# Editing an antibody Fv against a putative pterin-4-alpha-carbinolamine dehydratase

The target was a putative bacterial pterin-4-alpha-carbinolamine dehydratase.

Target sequence: MEVYQKNEILEKLNSLEGWNYSGETITKTYEAASFHRGIGFVAQIGILADKADHHPDLTIQYNKITVSLATHSANGITEKDFSLAEQIEKAFAQ

Starting Fv, heavy (HC) and light (LC) chains each numbered sequentially: VH: EVQLVESGGGLVQPGGSLRLSCAASGFTISDYAMSWVRQAPGKGPEWVANIQQKSGKKHYVDSVKGRFTISRDNAKNSLYLQMNSLRAEDTAVYYCARVHNSTYTIEYWGQGTLVTVSS VL: DIQMTQSPSSLSASVGDRVTVTCRASEFNENFLNWYQQKPGKAPKVLIYADDLLASGVPSRFSGSGSGTDFTLTISSLQPEDFATYYCQQEYDYKFTFGQGTKLEIK

Modelled complex:
Amino acid sequence: MEVYQKNEILEKLNSLEGWNYSGETITKTYEAASFHRGIGFVAQIGILADKADHHPDLTIQYNKITVSLATHSANGITEKDFSLAEQIEKAFAQ
Amino acid sequence: EVQLVESGGGLVQPGGSLRLSCAASGFTISDYAMSWVRQAPGKGPEWVANIQQKSGKKHYVDSVKGRFTISRDNAKNSLYLQMNSLRAEDTAVYYCARVHNSTYTIEYWGQGTLVTVSS
Amino acid sequence: DIQMTQSPSSLSASVGDRVTVTCRASEFNENFLNWYQQKPGKAPKVLIYADDLLASGVPSRFSGSGSGTDFTLTISSLQPEDFATYYCQQEYDYKFTFGQGTKLEIK
């Protein structure tokens, strides 16, 4: 599993609107149309995470869902993080 | 090879209108955030407008809000700037710019097109 | 809105000199700072992005550093082709702000 360098991470983020790199994680805050739609979105993320055996940090603030991803076992950002981020993007767009 | 070629600049009277075009090649315009940046004679660059790659959300510098509209045509792989109610202070070289979605680095600049608003 | 202040506004230096240019943001933020080089009659071109990463084709004598509100561009050994104007830039709340520029001239 390749751990990506800063320049590689930023190049990959160029194709993901609204995702940022903090030096530790890649992160996006989603704004759902309502609280219950945000909770539904979180449930979808949970299913995707379990299927991928890769789990983000999640923060829920009313209708705002913050998703943070890193591969802690690799001490960095890997393709697992980007793959899950893309699936989450698709789930929100529905 | 990434190229950005601006056109549509020229001389216009205050209060007039002008439409700038930017033909992009070497990449698909809808994959990147795109901007217009202008540079008045003897001055540094000033960002004018941005359009996001997927959402299409648009942002403008306060001095052009309500007067300028950024847009794109994905089928023509082109970016546009509609400029209305032009003022002398809008006189500048206008650059088309490809922007990194996360760092907001202007990765590529066009050659620029000159807009002169003469009173 | 964020304002970017560069220092110095102009600088005279000799080939081989070590040169530093600073950029200060008016407010703290977490966003990346970018540096551009512009020669007369040409569009600017990216030099350093995301605080400290070299753009493709940029010589290793250029480096960026800093964080928070204070950022530095360094040229370790000045070359004849480095005489140009340098701009810093940052995005805040989807709005881009450039510094006023630092003109680097031959001594």

Every structure and binding outcome described here was computed rather than measured.

## Step 1: LC D52W

LC D52, in CDR-L2, formed a salt bridge with target K6. Replacing it with tryptophan brought a large predicted loss, so the starting design remained the baseline. The indole lay against K6, but packing probably could not compensate for the missing charge pair.

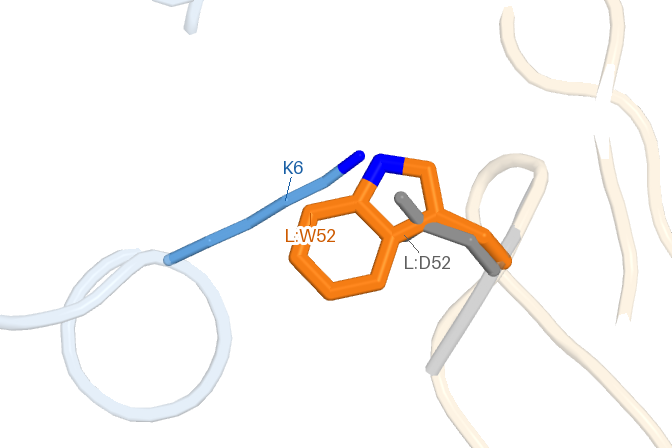
LC D52W beside target K6, with the old side chain gray, the new one orange and target residues blue. Here and below, any dashes link polar atoms that lie close in one sampled model; the text follows the consensus of the predictions, so the two can differ.

## Step 2: HC N101I

In CDR-H3, N101 packed against target N14 and E17 and hydrogen-bonded to N14 and the L16 backbone. With isoleucine the modelled interface improved, giving a new baseline. I101 gave up the L16 bond but kept the packing and its main-chain bond to N14, while HC S102 replaced H100 against target L10. Nonpolar bulk apparently served better here than an amide, which is costly to desolvate.

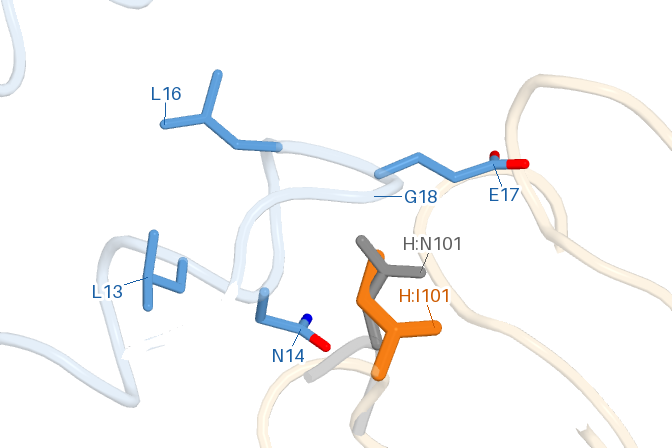
HC N101I with target L13, N14 and L16 to G18.

## Step 3: HC Q53M

Q53, in CDR-H2, hydrogen-bonded to the backbone of target N14. Methionine was expected to hurt and was not kept. It packed on target E17 without replacing the bond, and HC Y32 lost its contact with N14. Either loss may have contributed.

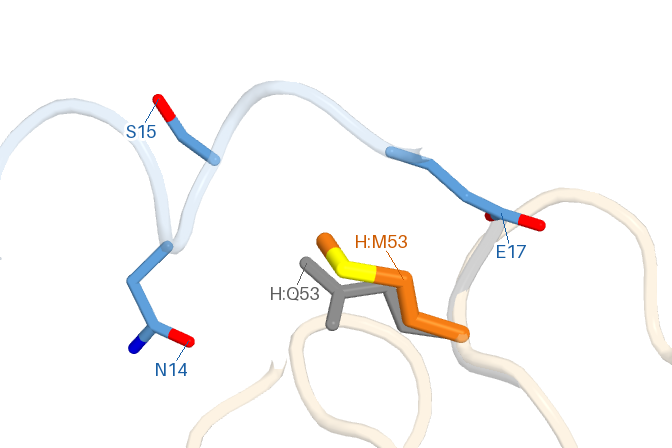
HC Q53M with target N14, S15 and E17.

## Step 4: HC Y32Q, HC Q52S and LC Y49R

HC Y32, in CDR-H1, rested on target N14; HC Q52 grazed E17, and framework residue LC Y49 grazed N7. The modelled interface deteriorated, and the baseline stood. Q32 hydrogen-bonded to N14 and S52 to E17, while R49 found no lasting partner. Exposed hydrogen bonds compete with water and may have been worth less than the larger side chains.

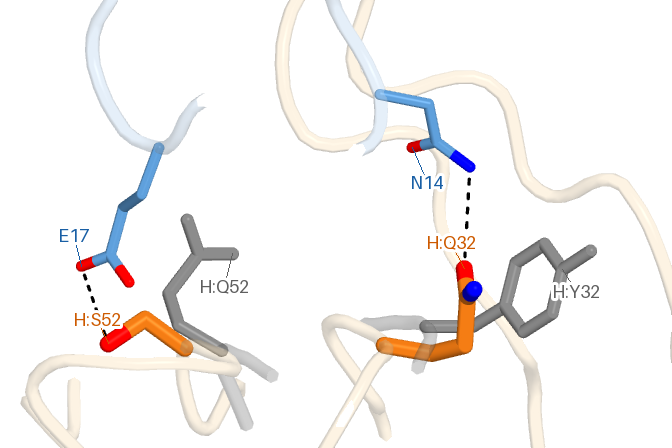
HC Y32Q and Q52S with target N14 and E17.

## Step 5: LC F32L and L53I

Both residues lay against the target's N-terminal helix, F32 on K6 and L10, and L53 on K6 and N7. The pair was predicted to be very damaging and was dropped. No reliable binding geometry emerged. Exact shape may matter here as much as hydrophobicity, though neither edit was isolated.

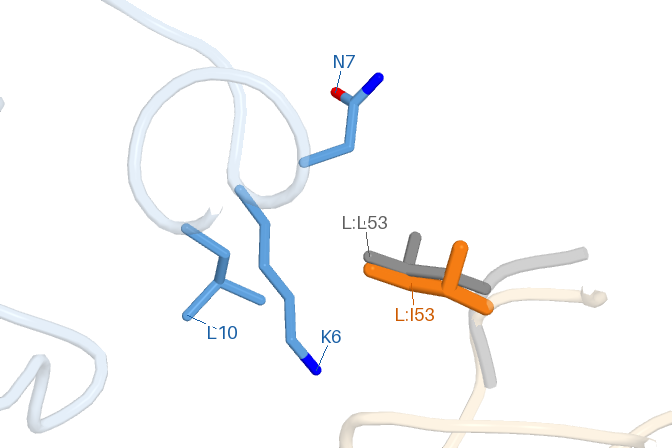
LC L53I with target K6, N7 and L10.

## Step 6: HC V99T and LC A50Y

HC V99 only brushed target N14, while LC A50 hydrogen-bonded to K6 through its main chain. A large predicted loss ruled these edits out, and the Fv could not be placed with confidence. Tyrosine may have crowded the close approach to K6, but the polar threonine could also have been responsible.

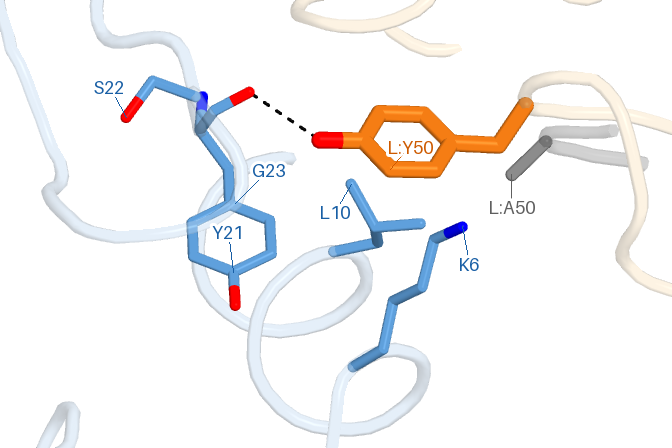
LC A50Y with target K6, L10 and Y21 to G23.

## Step 7: HC Y32G and LC D51E

HC Y32 packed against target N14, whereas LC D51 had no persistent contact. The modelled interface deteriorated sharply, leaving the baseline unchanged. E51 gained a salt bridge to K6, but G32 made no steady contact and HC Q53 lost its bond to N14. Removing the ring plausibly unsettled the neighboring loops by more than the new charge pair repaid.

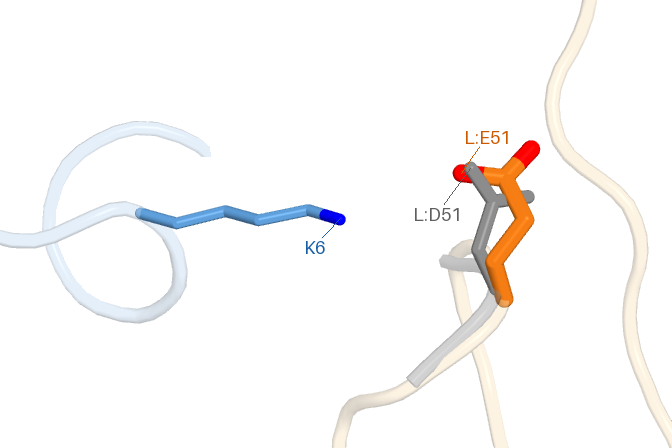
LC D51E beside target K6.

## Step 8: HC S55N and V99K

S55 held target E17 through main-chain and side-chain hydrogen bonds, and V99 sat at the edge of N14. Together the edits were expected to hurt badly, and both were discarded. The complex was too uncertain to read contacts from. Asparagine may have fitted E17 poorly, or lysine may have disturbed the base of CDR-H3.

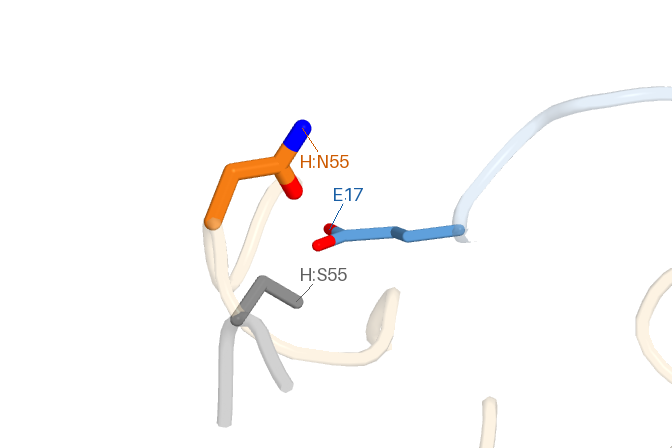
HC S55N beside target E17.

## Step 9: HC Y32H and S55T

These edits again altered the ring on target N14 and the hydroxyl bonded to E17. The result was a predicted loss, so the baseline held. T55 preserved the E17 bonds and added packing, but H32 scarcely reached N14, and HC Q53 lost its bond there. The N14 side seemed the likelier source of trouble.

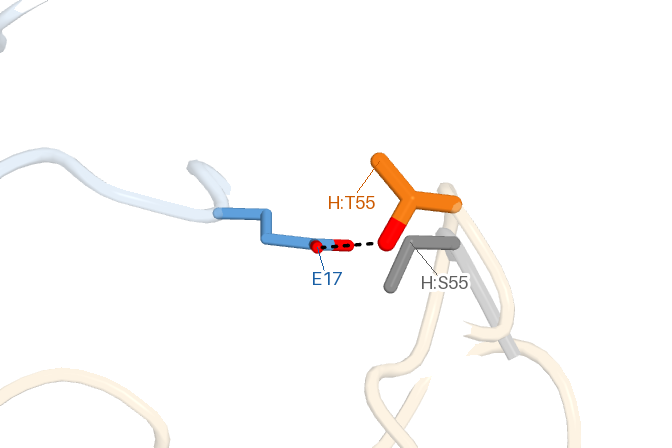
HC S55T beside target E17.

## Step 10: HC Q52M, V99I and S102A

Q52 and V99 made marginal contact with target E17 and N14, respectively. S102 packed on L10 and L13 and hydrogen-bonded to the L10 backbone. The combination was predicted to be advantageous and became the baseline.

M52 now packed on E17, I99 stayed peripheral, and A102 kept both leucine contacts. HC H100 regained its packing and backbone bond at L10, while HC Y32 stopped packing on N14. Nonpolar side chains probably suited the leucines and the aliphatic stem of E17, although the credit could not be divided.

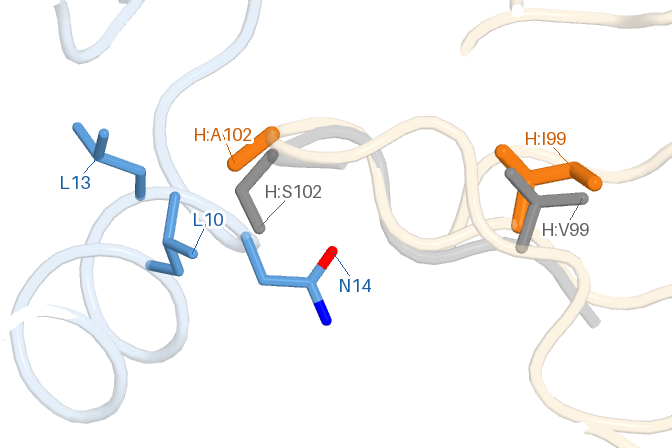
HC S102A and V99I with target L10, L13 and N14.

## Step 11: HC H100N

H100 packed on target L10 and N14 and bonded to the L10 backbone. Asparagine was predicted to be tolerated, with no real gain, and was not adopted. It retained only the N14 packing, suggesting that histidine's L10 contacts were dispensable.

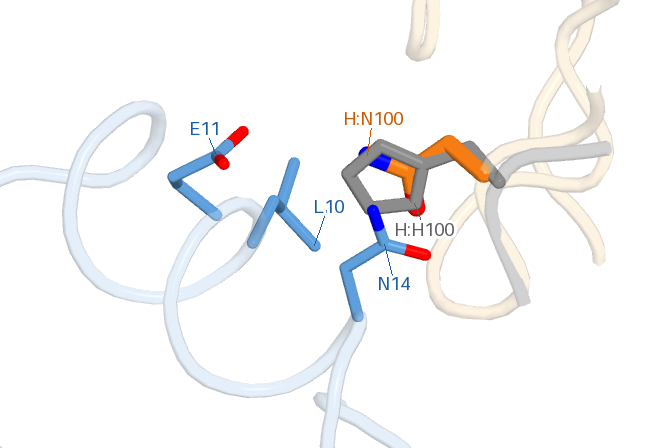
HC H100N with target L10, E11 and N14.

## Step 12: HC H100L and LC Y92K

HC H100 still bridged target L10 and N14, while LC Y92, in CDR-L3, had no stable target contact. This pair gave a predicted gain and was carried forward. L100 packed on N14, and HC A102 added packing and a main-chain bond to the same residue. A closer fit around N14 was a plausible cause, but K92, though it made no steady contact, may have helped indirectly.

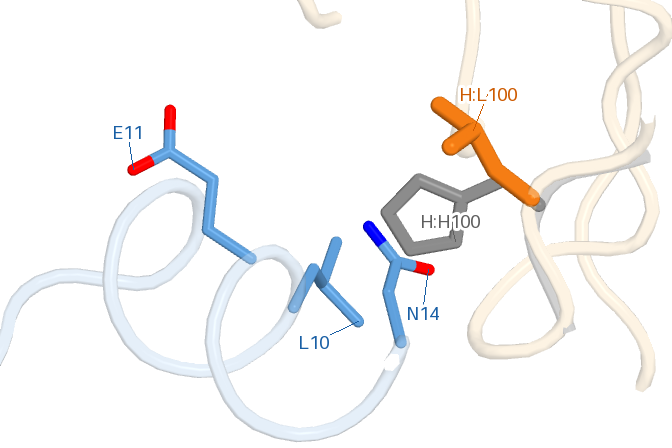
HC H100L with target L10, E11 and N14.

## Step 13: HC Q53M

In the updated baseline, Q53 still bonded to the backbone of target N14. This time methionine left the modelled interface about as good as before, and glutamine stayed. M53 packed on S15 rather than on E17 as in step 3. That contact, or the remodelled CDR-H3, may have offset the missing bond.

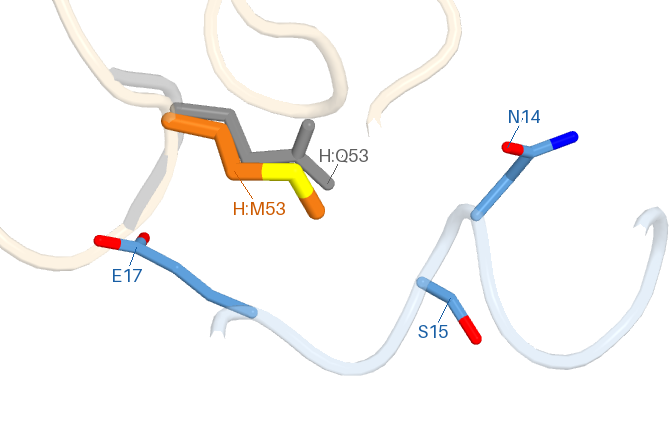
HC Q53M with target N14, S15 and E17.

## Step 14: HC Q53M, LC K95R and LC F96L

The edit to HC Q53, which bonded to target N14, was combined with edits at two CDR-L3 residues lacking steady target contacts. The set was predicted to be neutral and was not retained. M53 again lay on S15, and neither R95 nor L96 engaged the target, consistent with their adding little.

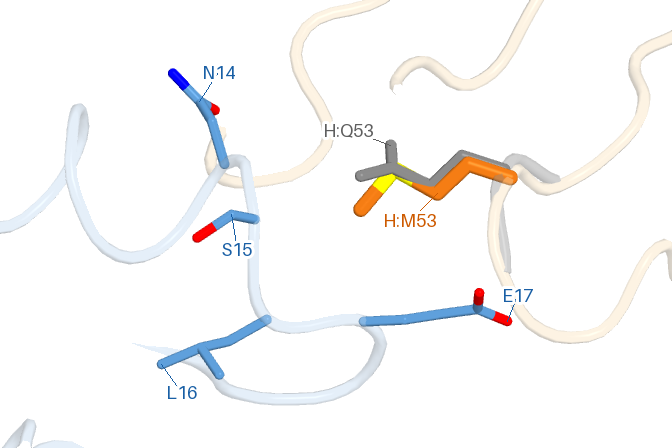
HC Q53M with target N14 to E17.

## Step 15: HC K54S, S55E and I101L

All three residues touched target E17. K54 also formed a salt bridge with E89, and I101 packed on and bonded to N14. The predicted loss was large, and the baseline was kept. No dependable docking geometry remained. Removing a positive charge and adding a negative one near two target glutamates probably caused repulsion, though leucine's different branching may also have mattered.

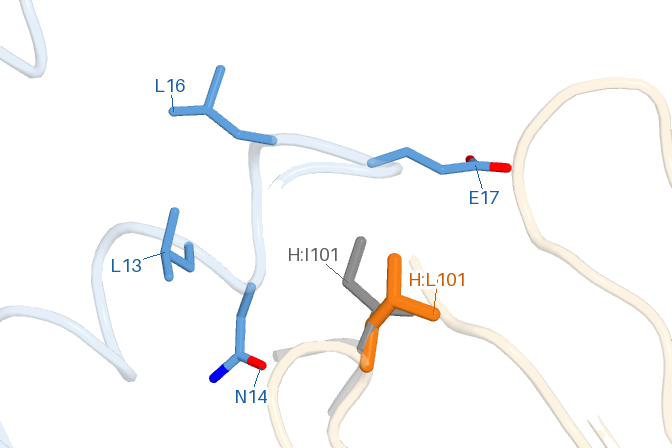
HC I101L with target L13, N14, L16 and E17.

## What this target wants from a binder

The best design came from step 12 and carried HC Q52M, V99I, H100L, N101I and S102A with LC Y92K. Its interface was confidently modelled and predicted to be far better than the starting one.

Final sequences: VH: EVQLVESGGGLVQPGGSLRLSCAASGFTISDYAMSWVRQAPGKGPEWVANIMQKSGKKHYVDSVKGRFTISRDNAKNSLYLQMNSLRAEDTAVYYCARILIATYTIEYWGQGTLVTVSS VL: DIQMTQSPSSLSASVGDRVTVTCRASEFNENFLNWYQQKPGKAPKVLIYADDLLASGVPSRFSGSGSGTDFTLTISSLQPEDFATYYCQQEKDYKFTFGQGTKLEIK

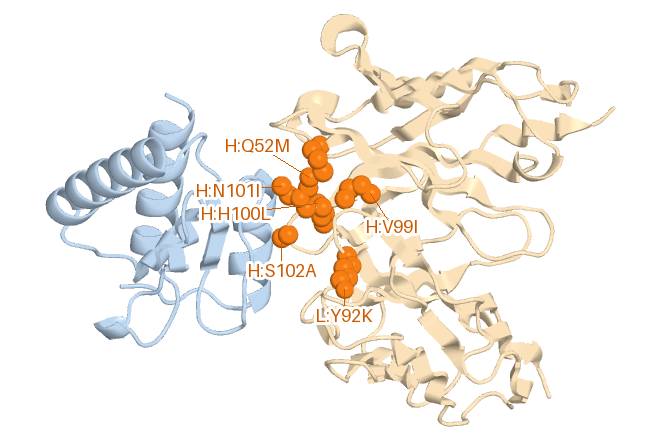
The final complex, with the target pale blue, the binder pale orange and side chains that differ from the start as orange spheres.

The predictions favored a largely nonpolar CDR-H3 against target L10, L13 and N14: aliphatic HC L100 and I101, small A102 and T103 alongside, with main-chain hydrogen bonds to N14. Only I101 was shown to help on its own.

Around the target's E17 loop, they favored HC M52 for packing, a small hydroxyl at HC 55, and positive HC K54 reaching E89. HC Q53 bonded to the N14 backbone, although methionine was tolerated in the later baseline. At target K6, they favored acidic LC D52 and small A50, with aromatic F32 and aliphatic L53 covering the adjoining helix.

The clearest change to avoid was trading the LC D52 charge for bulk. Combinations that shrank HC Y32, enlarged LC A50, reshaped LC F32 and L53, put a polar residue at HC 99 or made CDR-H2 more acidic also brought predicted losses, even when some added hydrogen bonds or a salt bridge.